Researcher: One glutamate on a strand of the target, a META domain-containing protein from an unclassified Sulfurovum, meets both CDR1 and CDR3 of the starting nanobody.

Target sequence: MLNKKSLIATLLVSLCTSSLSAQTKSVDLDDLHGNWHLRTMDGKDVRKARAILDFDAKNMKLNGFDGCNRMSSELKTNNETLKSTKLAATRMGCRQSIHSYVRKRLHRTVKEGFTVTEATQNGIEGILVKSSKHELFFKWMSS

Starting nanobody: QVQLQESGGGLVQAGGSLRLSCAASGNTDSPLRMGWYRQAPGKEREFVAAISRGGRTEYADSVKGRFTISRDNAKNTVYLQMNSLKPEDTAVYYCASGTGTYWGQGTQVTVSS

In silico complex, binder last:
């Protein structure tokens, strides 16, 4: 990982990083619309599971791929907390691996309720989906 | 990965206008938020304006009503229209991604009285 400009401006660095607005910021629901690739779960690289969340903000749906199966649900909101209800998934076989590890925890996360904030991991800008038990980082899927 | 390049700065008399542009290149991902910040000599960098991917805007109180931020997602470009400029607006203007991960090199805006 290179070319994140090293903060060579010595304690000008404190000015570049002094903004509390550099902290995570809540993401408006309309900006979530679309597809997001899961990259990390609780600090672990889980990209191989190829899990996806698909927010349909207009119709209040949260769909996706849970690592093993396509899933669908209704999206509810309470203040800044989002939650899946009526979660259903197809019944294709699920490998005992990173895929089943992700599926279990992704389902738990969206059913329990979660918040979404902007975040950056390893130079990649994305969203942090956080529940009481799990912290998931997603990257935007271009087209 | 992502490079941000500002343009459109220059010298203008008080009451005048300038339009800044910020073009993003490199990775084709569209950032959720983009923003403008400015830094005058001897001062801390301060927030100016931000715009979300969906077009919602936010402004610092000192520029509300005079500055307008906009974006063209197809061109990965963000604009700052600055009207009714004052000497106090003199600064280097920086474009940044919403998380502060990527910054441009800055463009000088100088407003003379």
């Amino acid at each position: 990982m290179l070319n994140k400009k090293s903060l060579i401006a010595t304690l000008l660095v404190s000015l570049c990083t002094s903004s509390l607005s550099a902290q995570t910021k809540s993401v408006d629901l309309d900006d979530l619309h679309g597809n997001w690739h899961l990259r990390t779960m609780d600090g672990k690289d889980v990209r191989k599971a190829r899990a996806i969340l698909d927010f349909d903000a207009k119709n209040m749906k949260l769909n996706g791929f849970d690592g093993c199966n396509r899933m669908s649900s209704e999206l509810k909101t309470n203040n800044e907390t989002l939650k899946s209800t009526k979660l259903a998934a197809t019944r294709m076989g699920c490998r005992q691996s990173i895929h089943s590890y992700v599926r279990k925890r992704l389902h738990r996360t969206v059913k329990e309720g979660f918040t979404v904030t902007e975040a950056t991991q390893n130079g990649i800008e994305g969203i942090l989906v956080k529940s009481s038990k799990h912290e998931l980082f997603f990257k935007w899927m271009s087209s | 990965q992502v490079q941000l390049q500002e343009s459109g700065g220059g010298l203008v008399q008080a009451g005048g206008s300038l339009r800044l542009s910020c073009a993003a290149s490199g990775n084709t991902d569209s950032p959720l938020r983009m923003g403008w910040y400015r830094q005058a000599p001897g001062k801390e960098r301060e927030f100016v304006a931000a715009i979300s991917r969906g077009g919602r805007t936010e402004y610092a109180d000192s520029v509300k009503g005079r500055f307008t931020i906009s974006r063209d997602n197809a061109k990965n470009t963000v604009y700052l229209q600055m009207n009714s400029l004052k000497p106090e607006d003199t600064a280097v203007y920086y474009c940044a991604s919403g998380t502060g991960t990527y910054w441009g090199q800055g463009t000088q805006v100088t407003v003379s009285s």

How do the two fit together?

Modeller: Every structure and binding effect here comes from computation rather than measurement. Numbering runs sequentially along each chain, with no antibody scheme. That glutamate is the target's E118. The nanobody's CDR1 lies against it and W36, CDR2 faces the acidic D28, D30 and D31, and CDR3 reaches T120 and E125.

Researcher: What happens with P31N in CDR1 together with T99I in CDR3?

Modeller: That mutant is predicted to bind more weakly than the starting design. The original P31 only grazes the target's E125, while T99 rests on E118 and A119 and hydrogen-bonds to T120 and E125. Isoleucine has no hydroxyl for those bonds, and asparagine may loosen CDR1. The mutant has no reliable pose, and neither substitution can be blamed alone.

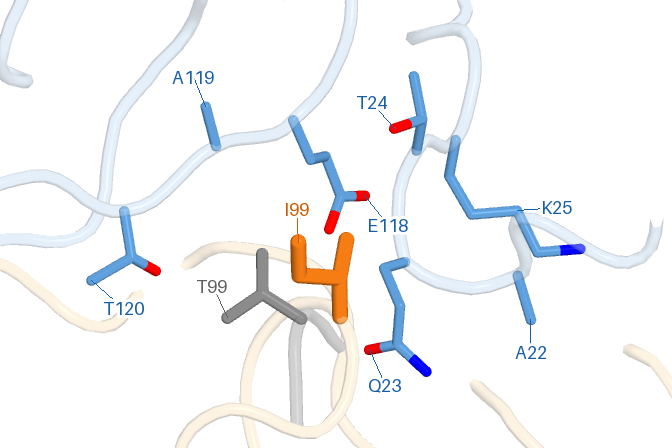
T99I near the target's E118, A119 and T120, with the old side chain gray, the new one orange and target residues blue. Here and below, any dashes link polar atoms that lie close in one sampled model; only those that persist from model to model count as bonds in the text.

Researcher: And R33V, in CDR1?

Modeller: Predicted binding is weaker. The nanobody's R33 lies against the target's E118, putting a long, positive side chain beside an acid. Valine is short and neutral, so it plausibly loses both reach and attraction, though its placement is uncertain.

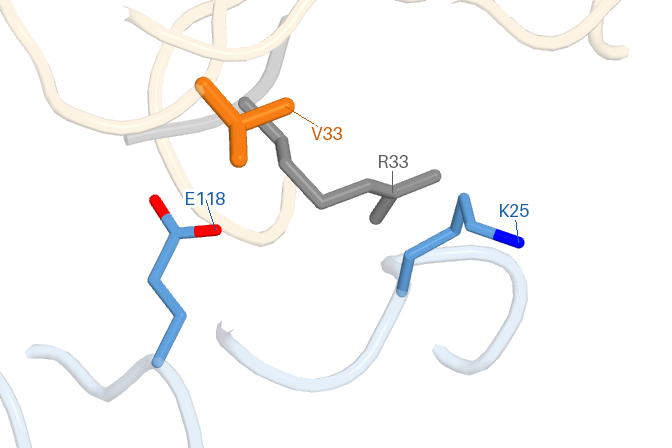
R33V with the target's K25 and E118.

Researcher: What about L32S, next door?

Modeller: It is expected to bind more weakly. The nanobody's L32 nestles among the target's V27, D31, W36 and E118. A small, polar serine would probably leave the greasy surfaces of V27 and W36 poorly covered. No dependable pose emerges to confirm that.

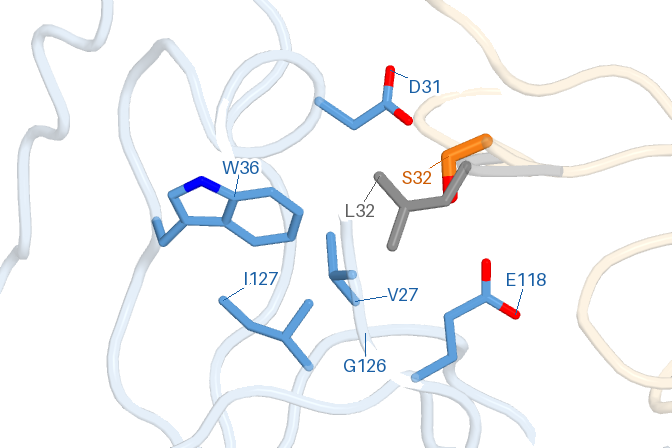
L32S, laid onto the earlier design's pose, among the target's V27, D31, W36 and E118.

Researcher: How does S97N in CDR3 fare?

Modeller: Predicted binding is essentially unchanged. Like serine, asparagine hydrogen-bonds to the target's E125, and it also presses against that residue. Meanwhile the nanobody's T99 loses its own bond to E125, so gain and loss may cancel. The starting design remains the running best.

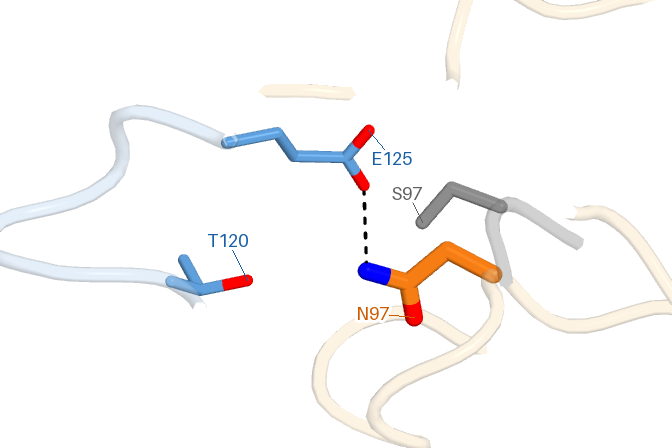
S97N beside the target's T120 and E125.

Researcher: What does R56F do in CDR2?

Modeller: The mutant is predicted to bind more weakly. The nanobody's R56 leans on the target's D28 and forms salt bridges with D28 and D30. Phenylalanine offers bulk without charge, which seems a poor match for aspartates. The model cannot place this mutant with confidence.

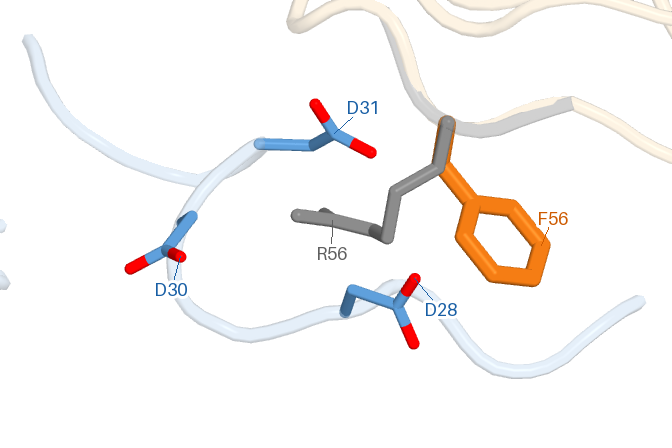
R56F, laid onto the earlier design's pose, with the target's D28, D30 and D31.

Researcher: And E58L, further along CDR2?

Modeller: The prediction is weaker binding. The nanobody's E58 only brushes the target's K25, and the mutant's pose is unresolved, so contacts explain little. Leucine may forfeit a longer-range attraction between the acid and that lysine.

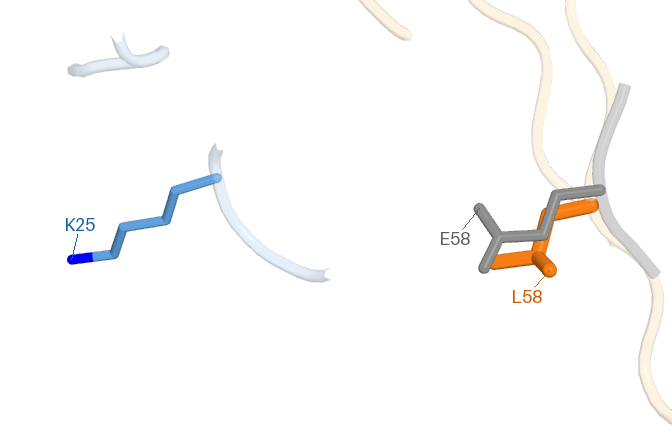
E58L near the target's K25.

Researcher: What about S97H and T101H together in CDR3?

Modeller: The pair is predicted to bind about as tightly as the running best. H97 keeps the hydrogen bond to the target's E125 and adds packing there. T101 had a hydrogen bond to T120 and touched both T120 and E125, whereas H101 simply rests on T120 and G123.

The pose also shifts. The nanobody's P31 gains contact with W36 and W140, and its L32 with E125, but R53 leaves W140 and T99 loses its bond to E125. It looks like an even trade, and neither substitution is kept.

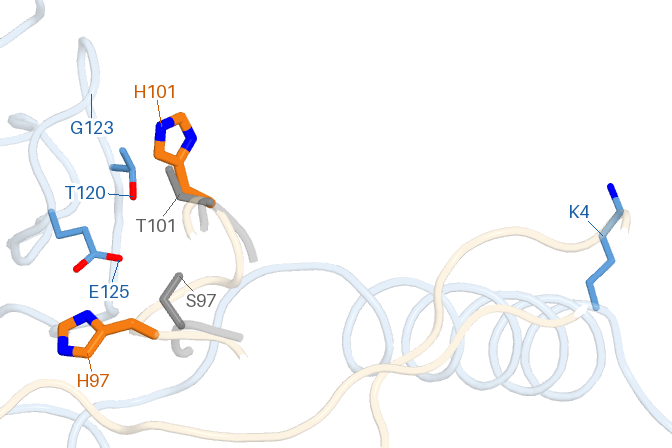
S97H and T101H with the target's T120, G123 and E125.

Researcher: How does L32Y in CDR1 compare?

Modeller: It is expected to bind more weakly. Tyrosine is larger than leucine and has a polar tip, so it may not fit between the target's V27 and W36. Its pose is uncertain, but together with the serine result this suggests a space suited to a medium-sized hydrophobic side chain.

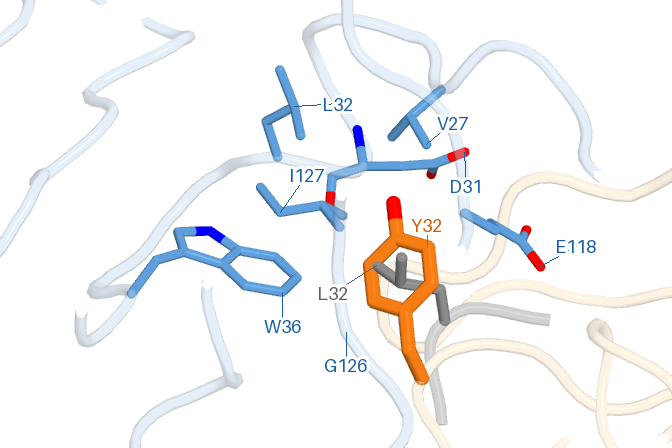
L32Y among the target's V27, D31, W36 and E118.

Researcher: And R33I?

Modeller: Binding is predicted to weaken, with no trustworthy pose. Isoleucine offers more hydrocarbon than valine, but it still lacks arginine's length and charge, which probably matter beside the target's E118.

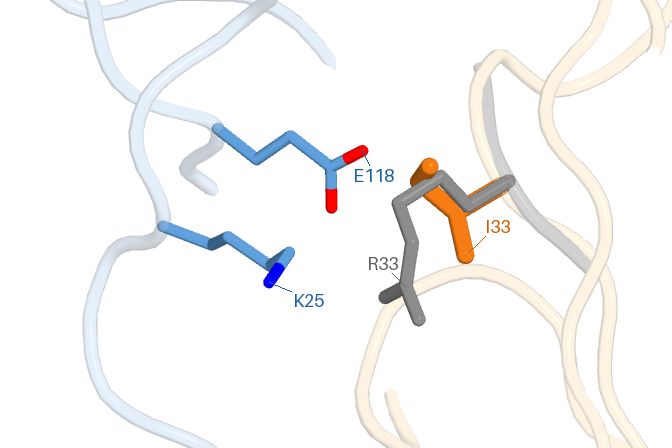
R33I, laid onto the earlier design's pose, with the target's K25 and E118.

Researcher: What is the effect of S97D in CDR3?

Modeller: This mutant is predicted to bind more weakly. Serine can donate a hydrogen bond to the target's E125, while aspartate would bring one negative charge up to another. Repulsion is a reasonable inference, since the similarly shaped but neutral asparagine is tolerated, though no settled pose shows it.

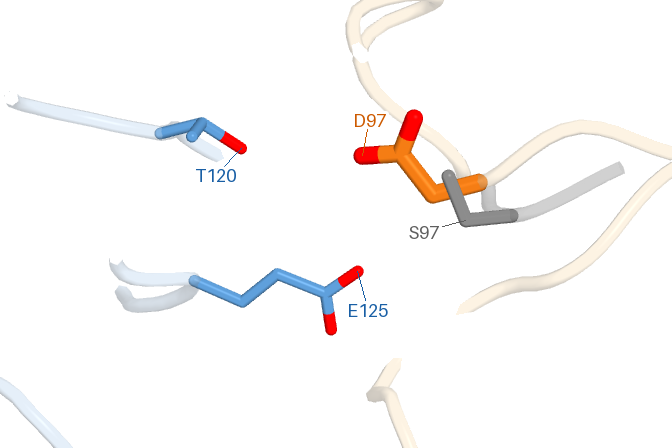
S97D beside the target's T120 and E125.

Researcher: And S97A?

Modeller: The computed result is weaker binding, and the pose is unclear. Alanine removes the hydroxyl that bonds to the target's E125 without adding a charge. Serine, asparagine and histidine can all donate hydrogen bonds, so in this setting the position appears to prefer a donor.

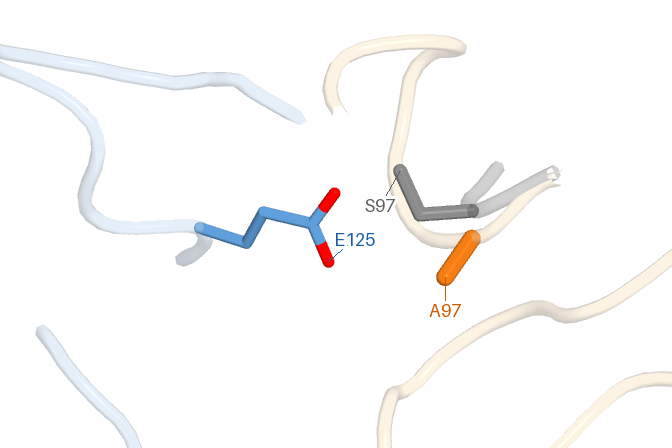
S97A, laid onto the earlier design's pose, near the target's E125.

Researcher: What about R33G in CDR1?

Modeller: It is predicted to bind more weakly. Glycine removes the whole side chain that lies against the target's E118 and may make the loop floppier. No convincing arrangement of the complex emerges.

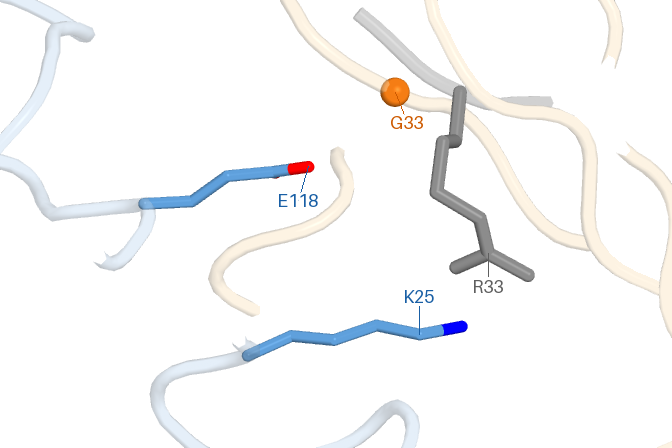
R33G with the target's K25 and E118.

Researcher: How does T101E in CDR3 fare?

Modeller: Weaker binding is expected. The nanobody's T101 hydrogen-bonds to the target's T120 and sits against E125. Glutamate would remove that hydroxyl and put an acid near E125. The charge may be the greater problem, since the histidine pair gets by without the bond, but this mutant's contacts are uncertain.

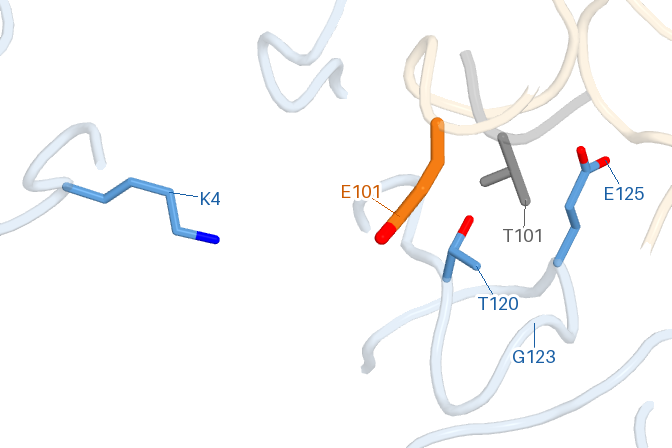
T101E with the target's T120, G123 and E125.

Researcher: And R33Y?

Modeller: The model predicts weaker binding and gives no firm pose. Tyrosine is large and can hydrogen-bond, yet it does not stand in for arginine against the target's E118. Glycine, valine, isoleucine and tyrosine all lack a positive charge, which is the simplest shared explanation.

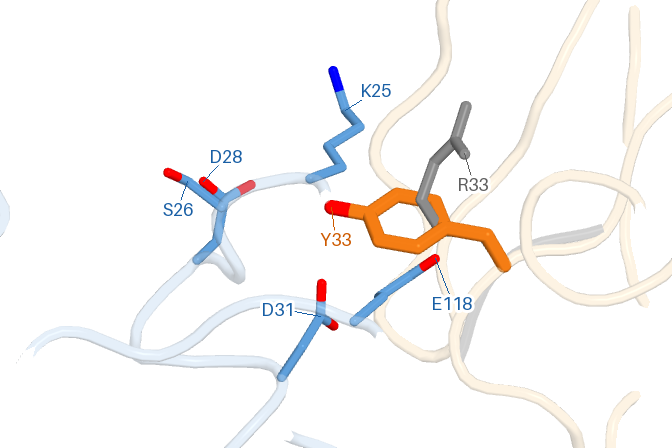
R33Y, laid onto the earlier design's pose, with the target's K25, D31 and E118.

Researcher: What does G54P do in CDR2?

Modeller: It is predicted to bind more tightly and becomes the running best. The nanobody's G54 makes a backbone hydrogen bond to the target's D31. Proline has no backbone NH to donate, and its ring lies against D31 instead. The nanobody's R56 also loses its salt bridge with D30. The new packing, perhaps with a stiffer loop, seems to outweigh both losses.

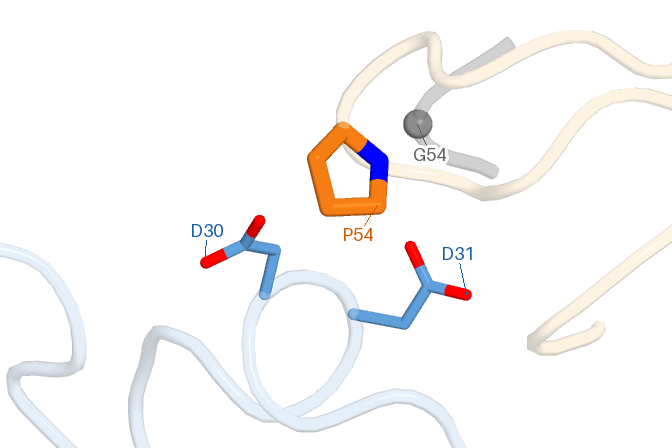
G54P beside the target's D30 and D31.

Researcher: With P54 in place, what about T28I in CDR1?

Modeller: Predicted binding is tighter, so this mutant is now the running best. Neither threonine nor isoleucine holds a steady contact with the target here, and the nanobody's S97 loses its hydrogen bond to E125. The contacts do not explain the gain, though they suggest that this bond is dispensable in some settings.

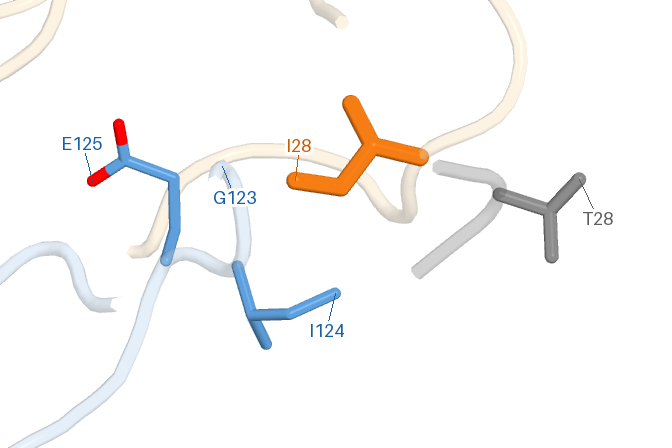
T28I near the target's G123, I124 and E125.

Researcher: On that background, what about D29G in CDR1 with G98H in CDR3?

Modeller: The mutant is predicted to bind far more tightly, and both substitutions are kept. The nanobody's D29 has a salt bridge with the target's K139, while G29 merely skims I124 and K139. G98 hardly reaches E118, whereas H98 packs against Q23, T24 and E118 and hydrogen-bonds to both E118 and the backbone of T24.

The pose shifts too, giving the nanobody's I28 a backbone-to-backbone hydrogen bond with E125 and bringing its S30 against W140. Histidine may fill an empty space while glycine lets CDR1 resettle, but their contributions cannot be separated.

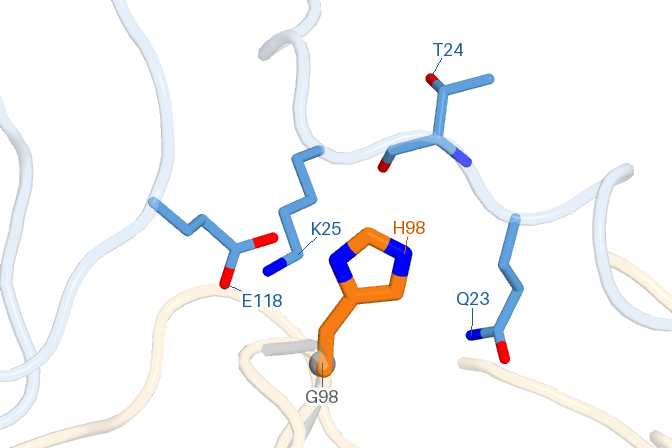
G98H, with the old binder laid onto the new pose, among the target's Q23, T24, K25 and E118.

Researcher: Which design is the best overall?

Modeller: The one carrying T28I, D29G, G54P and G98H. It has a confidently modelled interface and is predicted to bind far more tightly than the start.

Final nanobody: QVQLQESGGGLVQAGGSLRLSCAASGNIGSPLRMGWYRQAPGKEREFVAAISRPGRTEYADSVKGRFTISRDNAKNTVYLQMNSLKPEDTAVYYCASHTGTYWGQGTQVTVSS

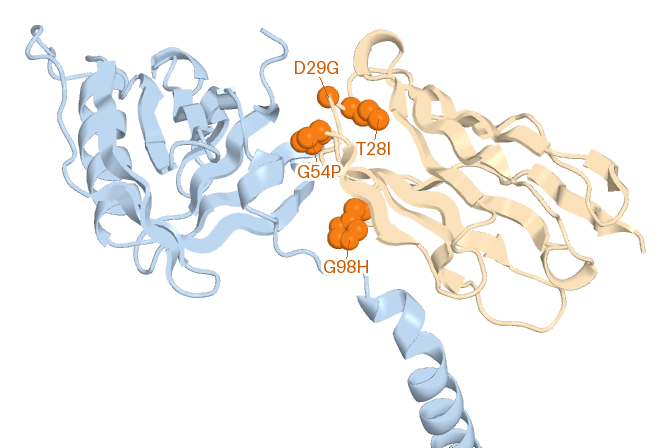
The whole final complex, with the target pale blue, the binder pale orange and side chains that differ from the start as orange spheres.

Researcher: So what does this target want from a binder?

Modeller: The predictions favor positive charges and hydrogen-bond donors facing its acids, around a snug hydrophobic contact. On the nanobody, that means leucine at 32 against the target's V27 and W36, and arginines at 33 and 56, which in the final model form salt bridges with E118 and D31 respectively. Proline suits 54, against D31. Histidine at 98 reaches T24 and E118, although its support comes only in combination with glycine at 29. Isoleucine at 28 is favored for reasons that remain unclear.

In CDR3, the threonines at 99 and 101 supply hydrogen bonds to the target's T120, Y102 bonds to the backbone of G123, and 97 tolerates small or medium donors. The predictions argue against acids at 97 or 101 near the target's E125, alanine at 97, uncharged replacements for either arginine, leucine in place of the acid at 58, and a small polar or bulky aromatic side chain at 32.